# Shaping a nanobody interface against the regulatory protein Spx

The surface considered here lies on the regulatory protein Spx from Rhodobacterales. It spans two helical segments, one near the amino terminus and one midway along the chain, together with neighbouring loops. Every structure and every verdict on binding below comes from computation, and none has been measured.

The target sequence, which may be one domain of the protein, is: MKLYGLKTCDTCRKALTNLKNLGFDVEFVDIRADPLPQADLERFAEAFGDDLLNRRSTTWRGLSEDQRQMPPVQLVATYPAVMKRPVIERGDQLYLGWSSQVQARIT

The starting nanobody is: QLQLVESGGGLVQAGGSMRLSCAASGSISGYYFGWHRQAPGKQRELVAAIADTITVYDDSVKGRFTISRDNTKNTVYLQMNSLKVEDTAVYYCARLNGDYEDPLYWGQGTQVTVSS

Structure prediction before any mutation:
């Protein structure tokens, strides 16, 4: 199981702790420290579409109009904090966020 | 558990200035922070936010308010200039959660009252 996020994201830290306490072998991937390959970003963008981007994020709100017009894969590669997180990979399945619905589907 | 404690609020005359401080119980390096305010009978709203190199302001305070941080003191600041009666609210500091969910960590709030 892989959890993609930021070390400083409270939801990511909460999700990681909960999954480990449930006995999952979880690898945390810090997408700021270890930028995702384009193939992985494309895979996430295909799975989640427009939902991958958090347009209400502080980082997004600080971007210029020209920067916001960048393709989603390029946006996340350049500004990792605009990606909604965590992204959780279990086998072939991808999950976005840590809502009660996501928690019920993973566990 | 992270604690956030606001200070510096009080009564100020319109046109005056005030500086709010938010002291964190742990390191703030790499985290994002926001100042929110809640006027009587209104919803709590973001006033200013600070990320690594990006600051964002609500249009109503742009040019008058400045958010800043001191990572060595684990403190976030809000400098408020040219205060208006409409700025009267309880001001809250929060550690932002990458904007996906509501912040998990809020301060207790500090009252700012602007008199005419």
């Amino acid at each position: 199981m892989k959890l993609y996020g930021l070390k400083t994201c409270d939801t990511c830290r909460k999700a990681l702790t909960n999954l480990k306490n449930l006995g999952f072998d979880v690898e945390f991937v810090d997408i700021r420290a270890d930028p995702l390959p384009q193939a992985d970003l494309e895979r996430f963008a295909e799975a989640f579409g427009d939902d991958l981007l958090n347009r209400r994020s502080t980082t997004w709100r600080g971007l210029s109009e020209d920067q916001r017009q960048m393709p989603p894969v390029q946006l996340v590669a350049t500004y990792p904090a605009v990606m909604k997180r965590p992204v959780i990979e279990r086998g072939d399945q991808l999950y976005l966020g840590w809502s009660s619905q996501v928690q019920a589907r993973i566990t | 558990q992270l604690q956030l404690v606001e200070s510096g609020g009080g009564l100020v005359q319109a046109g005056g200035s005030m500086r709010l401080s938010c002291a964190a119980s742990g390191s703030i390096s790499g985290y994002y922070f926001g100042w929110h305010r809640q006027a009587p009978g209104k919803q709590r709203e973001l006033v200013a936010a600070i990320a690594d190199t990006i600051t964002v302001y609500d249009d109503s305070v742009k040019g008058r308010f400045t958010i800043s941080r001191d990572n060595t003191k684990n403190t976030v600041y809000l400098q408020m200039n040219s205060l208006k009666v409409e700025d009267t609210a309880v001001y809250y500091c929060a550690r932002l959660n990458g904007d996906y969910e509501d912040p998990l960590y809020w301060g207790q709030g500090t009252q700012v009252t602007v008199s005419s």

Numbering runs sequentially along each chain and follows no antibody scheme. Mutations always belong to the binder, and target residues are marked as such or as Spx. Each round modifies the current lead, the best design up to that point.

1. Y32A/D99S/Y100D is predicted to strengthen binding greatly, and the variant becomes the current lead. The starting nanobody cannot be placed reliably on Spx, whereas this one adopts a defined pose. In CDR3, S99 hydrogen-bonds to and rests against target T11, while D100 forms a salt bridge with target K84. A32, in CDR1, makes no lasting contact. Moving the negative charge along by one position plausibly pairs hydroxyl with threonine and carboxylate with lysine, although the three contributions cannot be separated.

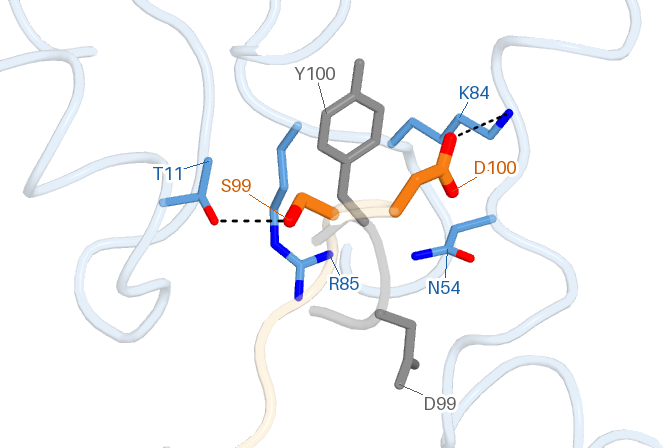
D99S and Y100D near target T11, N54, K84 and R85, with old side chains gray, new ones orange and target residues blue. Each close-up shows one of several predicted models, with close polar atoms joined by dashes; the text follows the consensus of the predictions, so the two can differ.

2. Y31L/R95L/Y105F is predicted to weaken binding sharply and is discarded. In the current lead, Y31 of CDR1 lies against target T8, while in CDR3 R95 forms a salt bridge with target D10 and Y105 packs against the same aspartate. The variant has no reliable pose. Leucine cannot replace the charge pair, a likely cost, but both tyrosine substitutions may also matter.

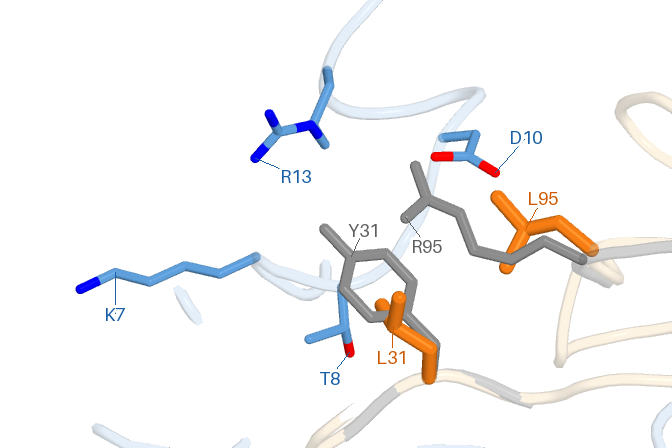
Y31L and R95L beside target K7, T8, D10 and R13.

3. The CDR1 pair S29E/Y31K is predicted to weaken binding substantially, so the current lead stays. Beforehand, S29 grazes target T8 and Y31 packs against it; afterwards, no convincing complex emerges. Lysine lacks the ring's flat packing surface and may be repelled by nearby target K7 and R13.

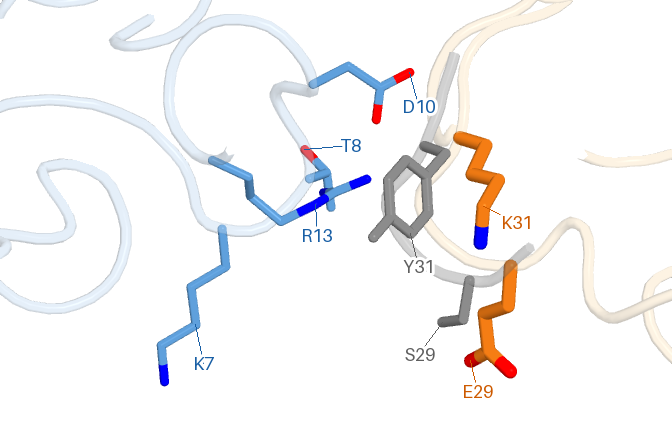
S29E and Y31K with target K7, T8, D10 and R13.

4. A49E/N97M/G98Q leaves predicted binding about the same and is not adopted. In CDR2, E49 replaces alanine's packing against target T58 with a hydrogen bond and adds a salt bridge to target R61. In CDR3, M97 loses asparagine's hydrogen bond to target T11, while Q98 packs against target T8 and C9 and switches its backbone bond from target N54 to R85. Binder I54 gains contact with target G62, and binder Y105 leaves target D10. The gains and losses appear to cancel.

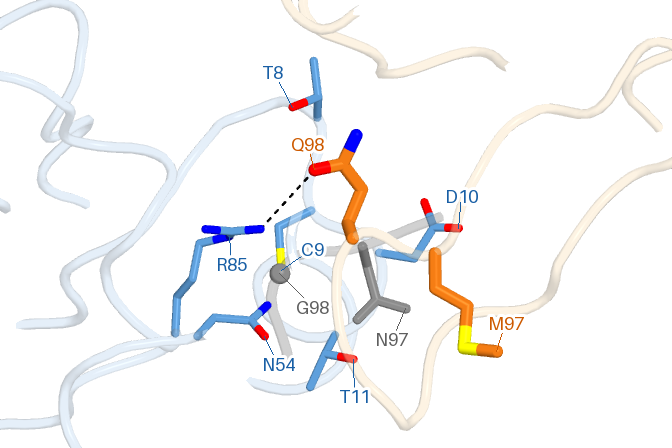
N97M and G98Q among target T8, C9, D10, T11, N54 and R85.

5. With L96F/S99D, predicted binding is essentially unchanged, and the current lead is retained. Either side chain at binder position 96 only brushes target T58. D99 gives up serine's bond to target T11 for several hydrogen bonds with target T58 and T59, as suits an aspartate near the start of a helix. Binder N97 and I54 also gain contacts, but A49, G98 and Y105 lose theirs, and R95 nears the like charge of target R13. The interface rearranges without a net gain.

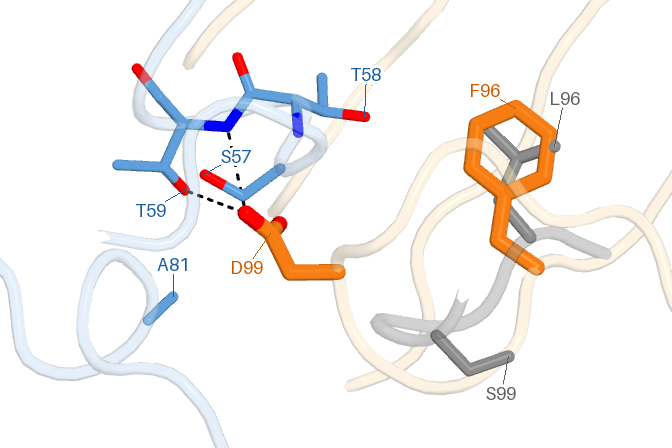
L96F and S99D with target S57, T58, T59 and A81.

6. S99A/D100Q is predicted to weaken binding and is set aside. Alanine has no hydroxyl for target T11 and instead bonds through its backbone to target N54. Neutral Q100 forfeits the salt bridge with target K84 and merely skims target N54 and R56. Elsewhere, binder A49, V56 and Y105 lose packing, while I54 and G98 gain contacts. These gains apparently fall short of replacing two well-matched polar interactions.

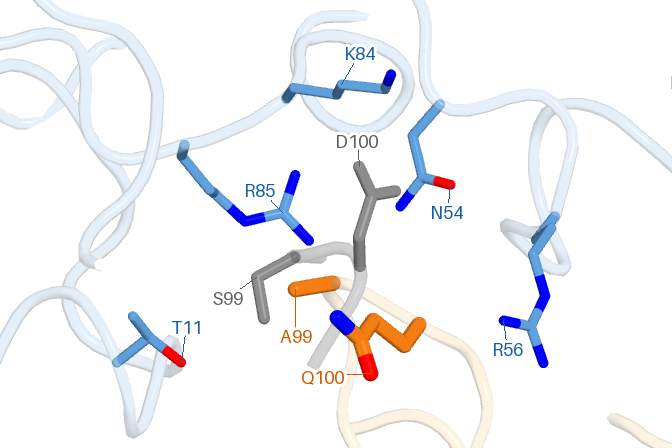
S99A and D100Q near target T11, N54, R56, K84 and R85.

7. The CDR2 pair A49S/I54H is predicted to strengthen binding, and both mutations enter the current lead. S49 keeps alanine's packing against target T58 and adds a hydrogen bond to it. H54 still lies against target T59, as isoleucine does, and also reaches target Y79. A small hydroxyl and a polar ring seem to suit this threonine-rich patch, though either could supply most of the benefit.

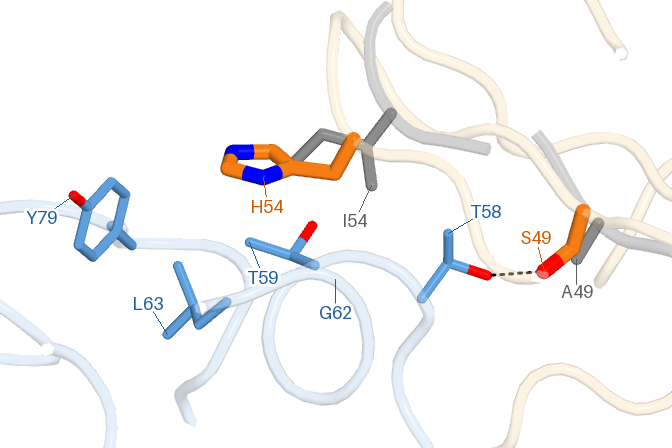
A49S and I54H beside target T58, T59, G62, L63 and Y79.

8. H54I/D102V is predicted to weaken binding and is not kept. The restored isoleucine contacts target T58, T59 and G62 but misses target Y79, which histidine reaches. Binder position 102, in CDR3, has no persistent contact as either residue. Losing histidine is the more visible explanation, yet an indirect effect of valine on the loop remains possible.

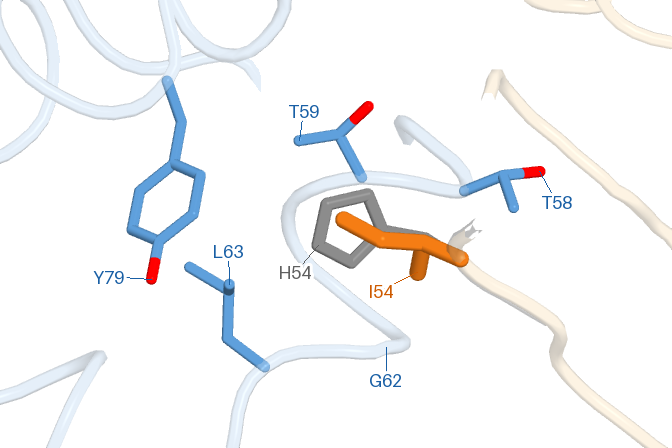
H54I with target T58, T59, G62, L63 and Y79.

9. Combining L96F/D102V is predicted to weaken binding, leaving the current lead in place. Binder residue 96 touches target T58 only lightly before and after, and residue 102 still has no steady partner. The contacts do not explain this result. Because D102V also appears in round 8, that loss cannot be assigned to H54I alone.

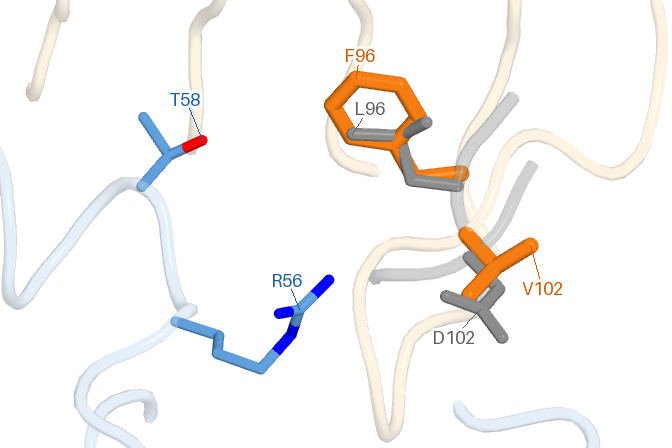
L96F and D102V with target R56 and T58.

10. D52G/L104M is predicted to strengthen binding, and the pair is carried forward. In CDR3, leucine contacts only target D10, whereas the longer, more flexible methionine extends across target D10, T11 and K14. In CDR2, G52 surrenders a salt bridge with target R32 and gains no stable contact. Broader packing along the helix may outweigh that charge pair, or glycine may help by relaxing its loop.

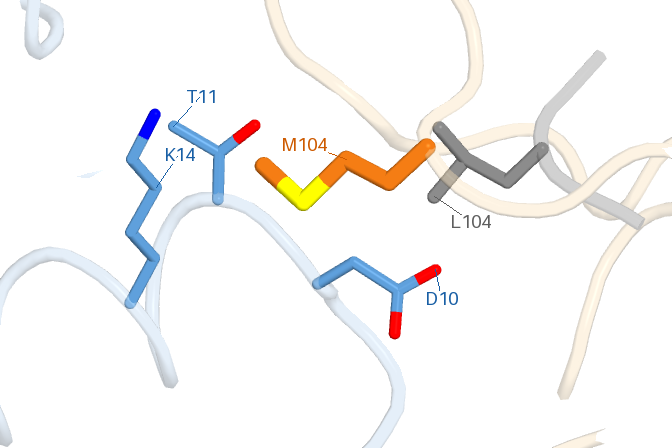
L104M beside target D10, T11 and K14.

11. S49Y/I50R is predicted to weaken binding severely and is dropped. In the current lead, S49 packs against and hydrogen-bonds to target T58, which I50 hardly reaches. The variant finds no dependable placement. A rigid ring may crowd the threonine, or arginine in place of a hydrophobic residue may disturb CDR2.

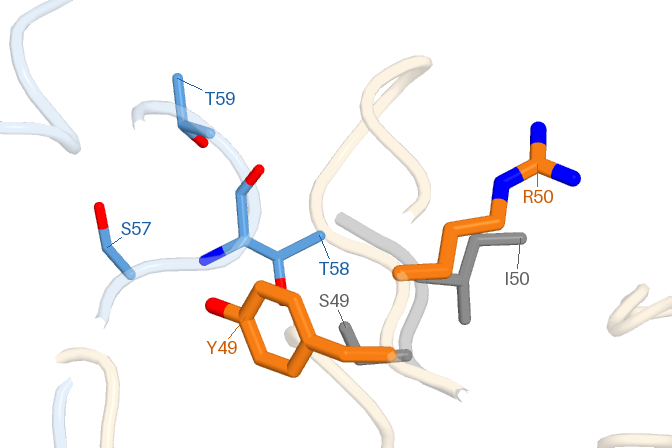
S49Y and I50R near target S57, T58 and T59.

12. For G30F/G98S, the prediction is much weaker binding, and the current lead stands. Both glycines make backbone hydrogen bonds, G30 of CDR1 to target T8 and G98 to target N54, and the variant lacks a trustworthy pose. Side chains may restrict the loop shapes behind these bonds. Glutamine at 98 is tolerated in round 4, however, so glycine there is not an absolute requirement.

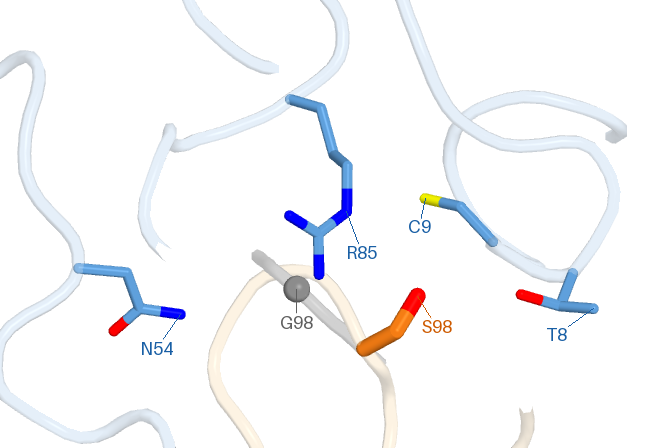
G98S among target T8, C9, N54 and R85.

13. H54I/S99D is predicted to weaken binding greatly and is rejected. H54, which now lies against target T59 and G62, gives way to isoleucine against target T58 and T59. D99 loses serine's bond to target T11 without finding the alternative partners of round 5. Binder G30 also loses its bond to target T8, and M104 withdraws from target T11 and K14, suggesting that the disturbance spreads beyond the mutated sites.

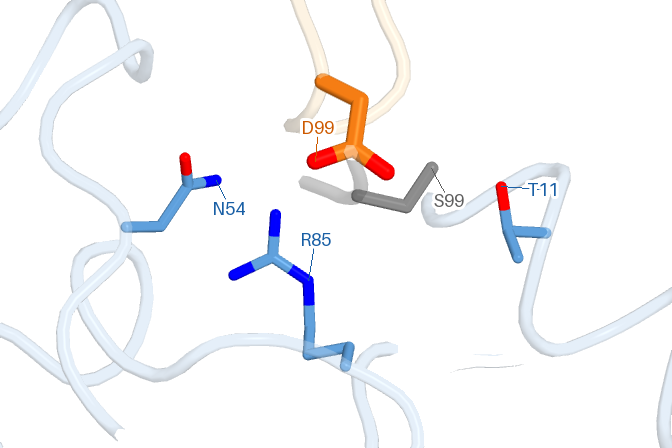
S99D with target T11, N54 and R85.

14. The CDR3 pair N97Q/D100Y is predicted to weaken binding sharply and is not retained. N97 hydrogen-bonds to target T11 in the current lead, while D100 by now only grazes target R56 and K84. The variant cannot be positioned with confidence. Glutamine's extra carbon may misplace the amide, and tyrosine at 100, shared with the starting design, may fit poorly beside this basic patch.

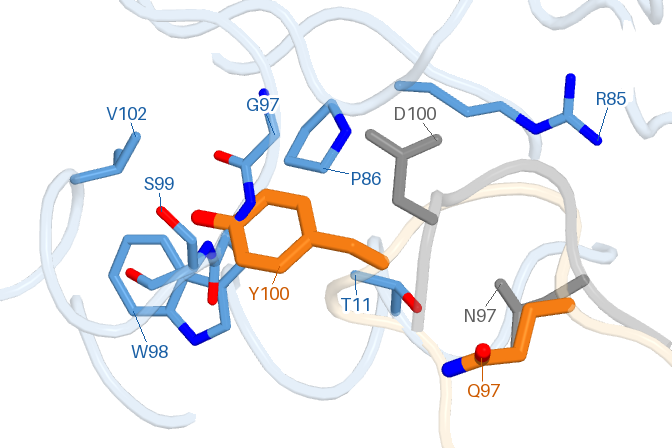
N97Q and D100Y near target T11, R85, P86 and W98.

15. S49A/H54I/S99D is predicted to weaken binding by a wide margin, so the current lead holds. A49 loses the hydrogen bond to target T58, and I54 retains only target T59. D99 leaves target T11, bonds to target T58 and T59, and forms a salt bridge with target R85. Neighbouring CDR3 residues find new hydrogen bonds, but binder G30, G98 and M104 lose contacts with target T8, N54 and T11, respectively. Even a well-connected aspartate apparently cannot offset the combined losses.

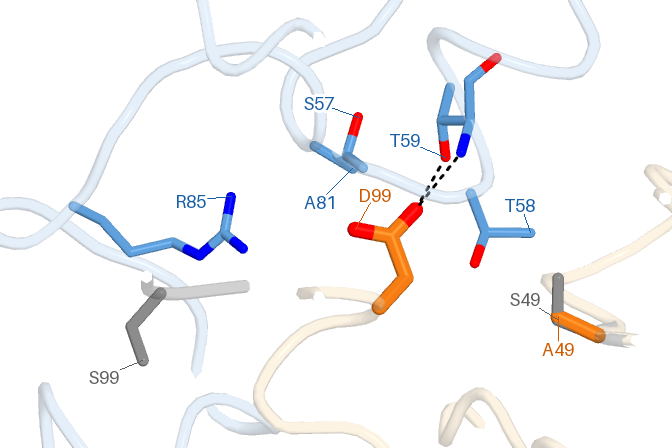
S49A and S99D beside target S57, T58, T59, A81 and R85.

16. With V56F/G98Q, binding is predicted to weaken substantially, and neither mutation is kept. Binder residue 56, in CDR2, rests against target R61 in both forms. Q98 exchanges glycine's backbone bond to target N54 for contacts with target T8, C9 and R85. The pose shifts, separating binder M104 from target T11 and K14, and binder Y105 from target D10. The added bulk may be prying CDR3 off that helix.

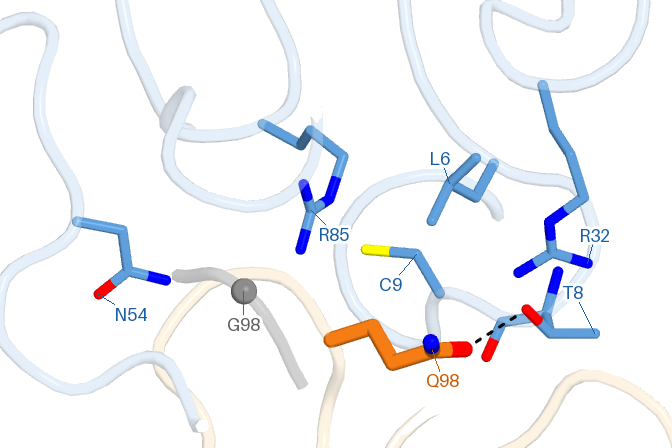
G98Q among target T8, C9, R32, N54 and R85.

17. The triple reversion S49A/H54I/M104L is predicted to weaken binding greatly and is discarded. A49 cannot hydrogen-bond to target T58 as serine does, I54 trades target G62 for T58, and L104 keeps target D10 but loses T11 and K14. A new backbone bond from binder G98 to target R85 does not compensate. Since G52 remains, the result supports the joint value of S49, H54 and M104 without ranking them.

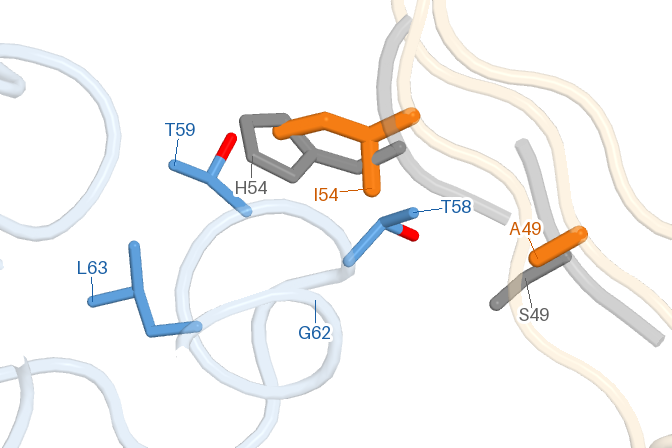
S49A and H54I with target T58, T59, G62 and L63.

18. R95Y/N97Y is predicted to weaken binding severely, and the current lead is unchanged. The mutations remove the side chains that form a salt bridge with target D10 and a hydrogen bond with target T11, and no credible pose remains. As in round 2, replacing R95 accompanies a large loss, suggesting that its attraction to target D10 outweighs repulsion from target R13, although neither round isolates it.

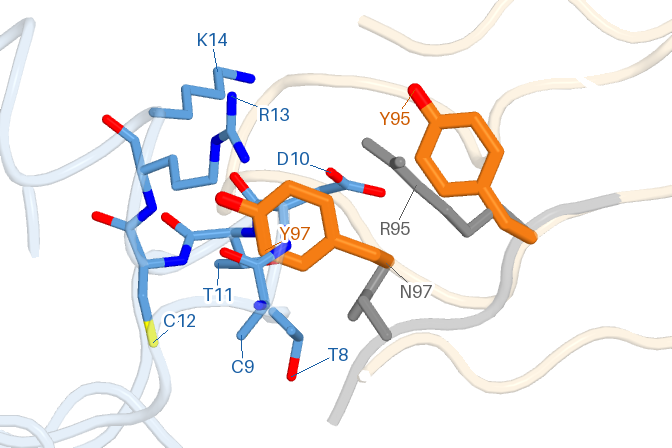
R95Y and N97Y near target T8, D10, T11, R13 and K14.

19. S49I/E101D/Y105W is predicted to weaken binding sharply and is set aside. In the current lead, S49 bonds to target T58, E101 lightly touches target T11, K14 and W98, and Y105 lies against target D10. The variant's placement is unresolved. Branched, nonpolar isoleucine may suit the threonine poorly, but the shorter acid or larger ring could also be responsible.

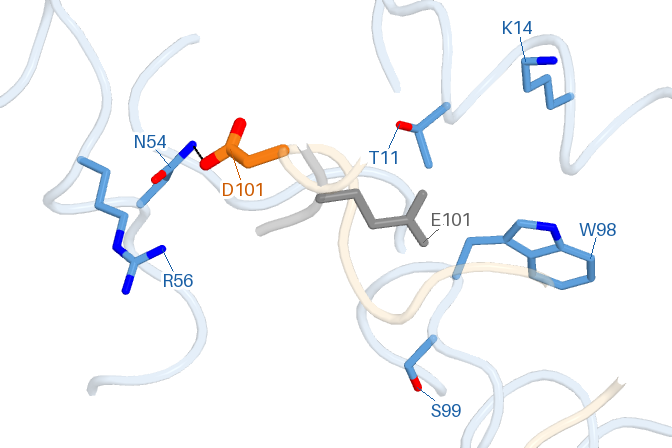
E101D with target T11, K14, N54, R56 and W98.

The best design overall comes from round 10 and carries Y32A/A49S/D52G/I54H/D99S/Y100D/L104M. It is predicted to bind far more strongly than the starting nanobody, with moderate confidence in the modelled interface.

Its sequence is: QLQLVESGGGLVQAGGSMRLSCAASGSISGYAFGWHRQAPGKQRELVASIAGTHTVYDDSVKGRFTISRDNTKNTVYLQMNSLKVEDTAVYYCARLNGSDEDPMYWGQGTQVTVSS

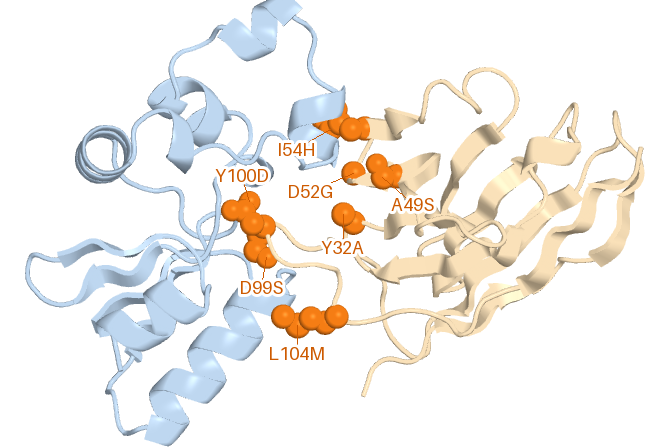
The whole final complex, with Spx pale blue, the binder pale orange and side chains that differ from the start as orange spheres.

The predictions favor a binder that engages both helical patches of Spx. At the first, CDR3 supplies a positive R95 for target D10, compact hydrogen-bonding N97 and S99 for target T11, flexible M104 across target D10, T11 and K14, and aromatic Y105 against target D10. Alongside, binder Y31 packs against target T8 and hydrogen-bonds to target R13, while the backbones of binder G30 and G98 bond to target T8 and N54. At the second patch, the favored CDR2 offers a small hydroxyl at 49 and a small A51 for target T58, histidine at 54 for target T59 and G62, and nonpolar V56 for target R61.

The predictions disfavor combinations that remove binder Y31, R95 or D100, introduce D102V, or place bulky hydrophobic residues at 49, where polar glutamate is tolerated. Glutamine at 98 and aspartate at 99 can create new contacts, but they accompany losses elsewhere and never improve predicted binding. Because every round changes several residues, these preferences are firmest for the combinations tested.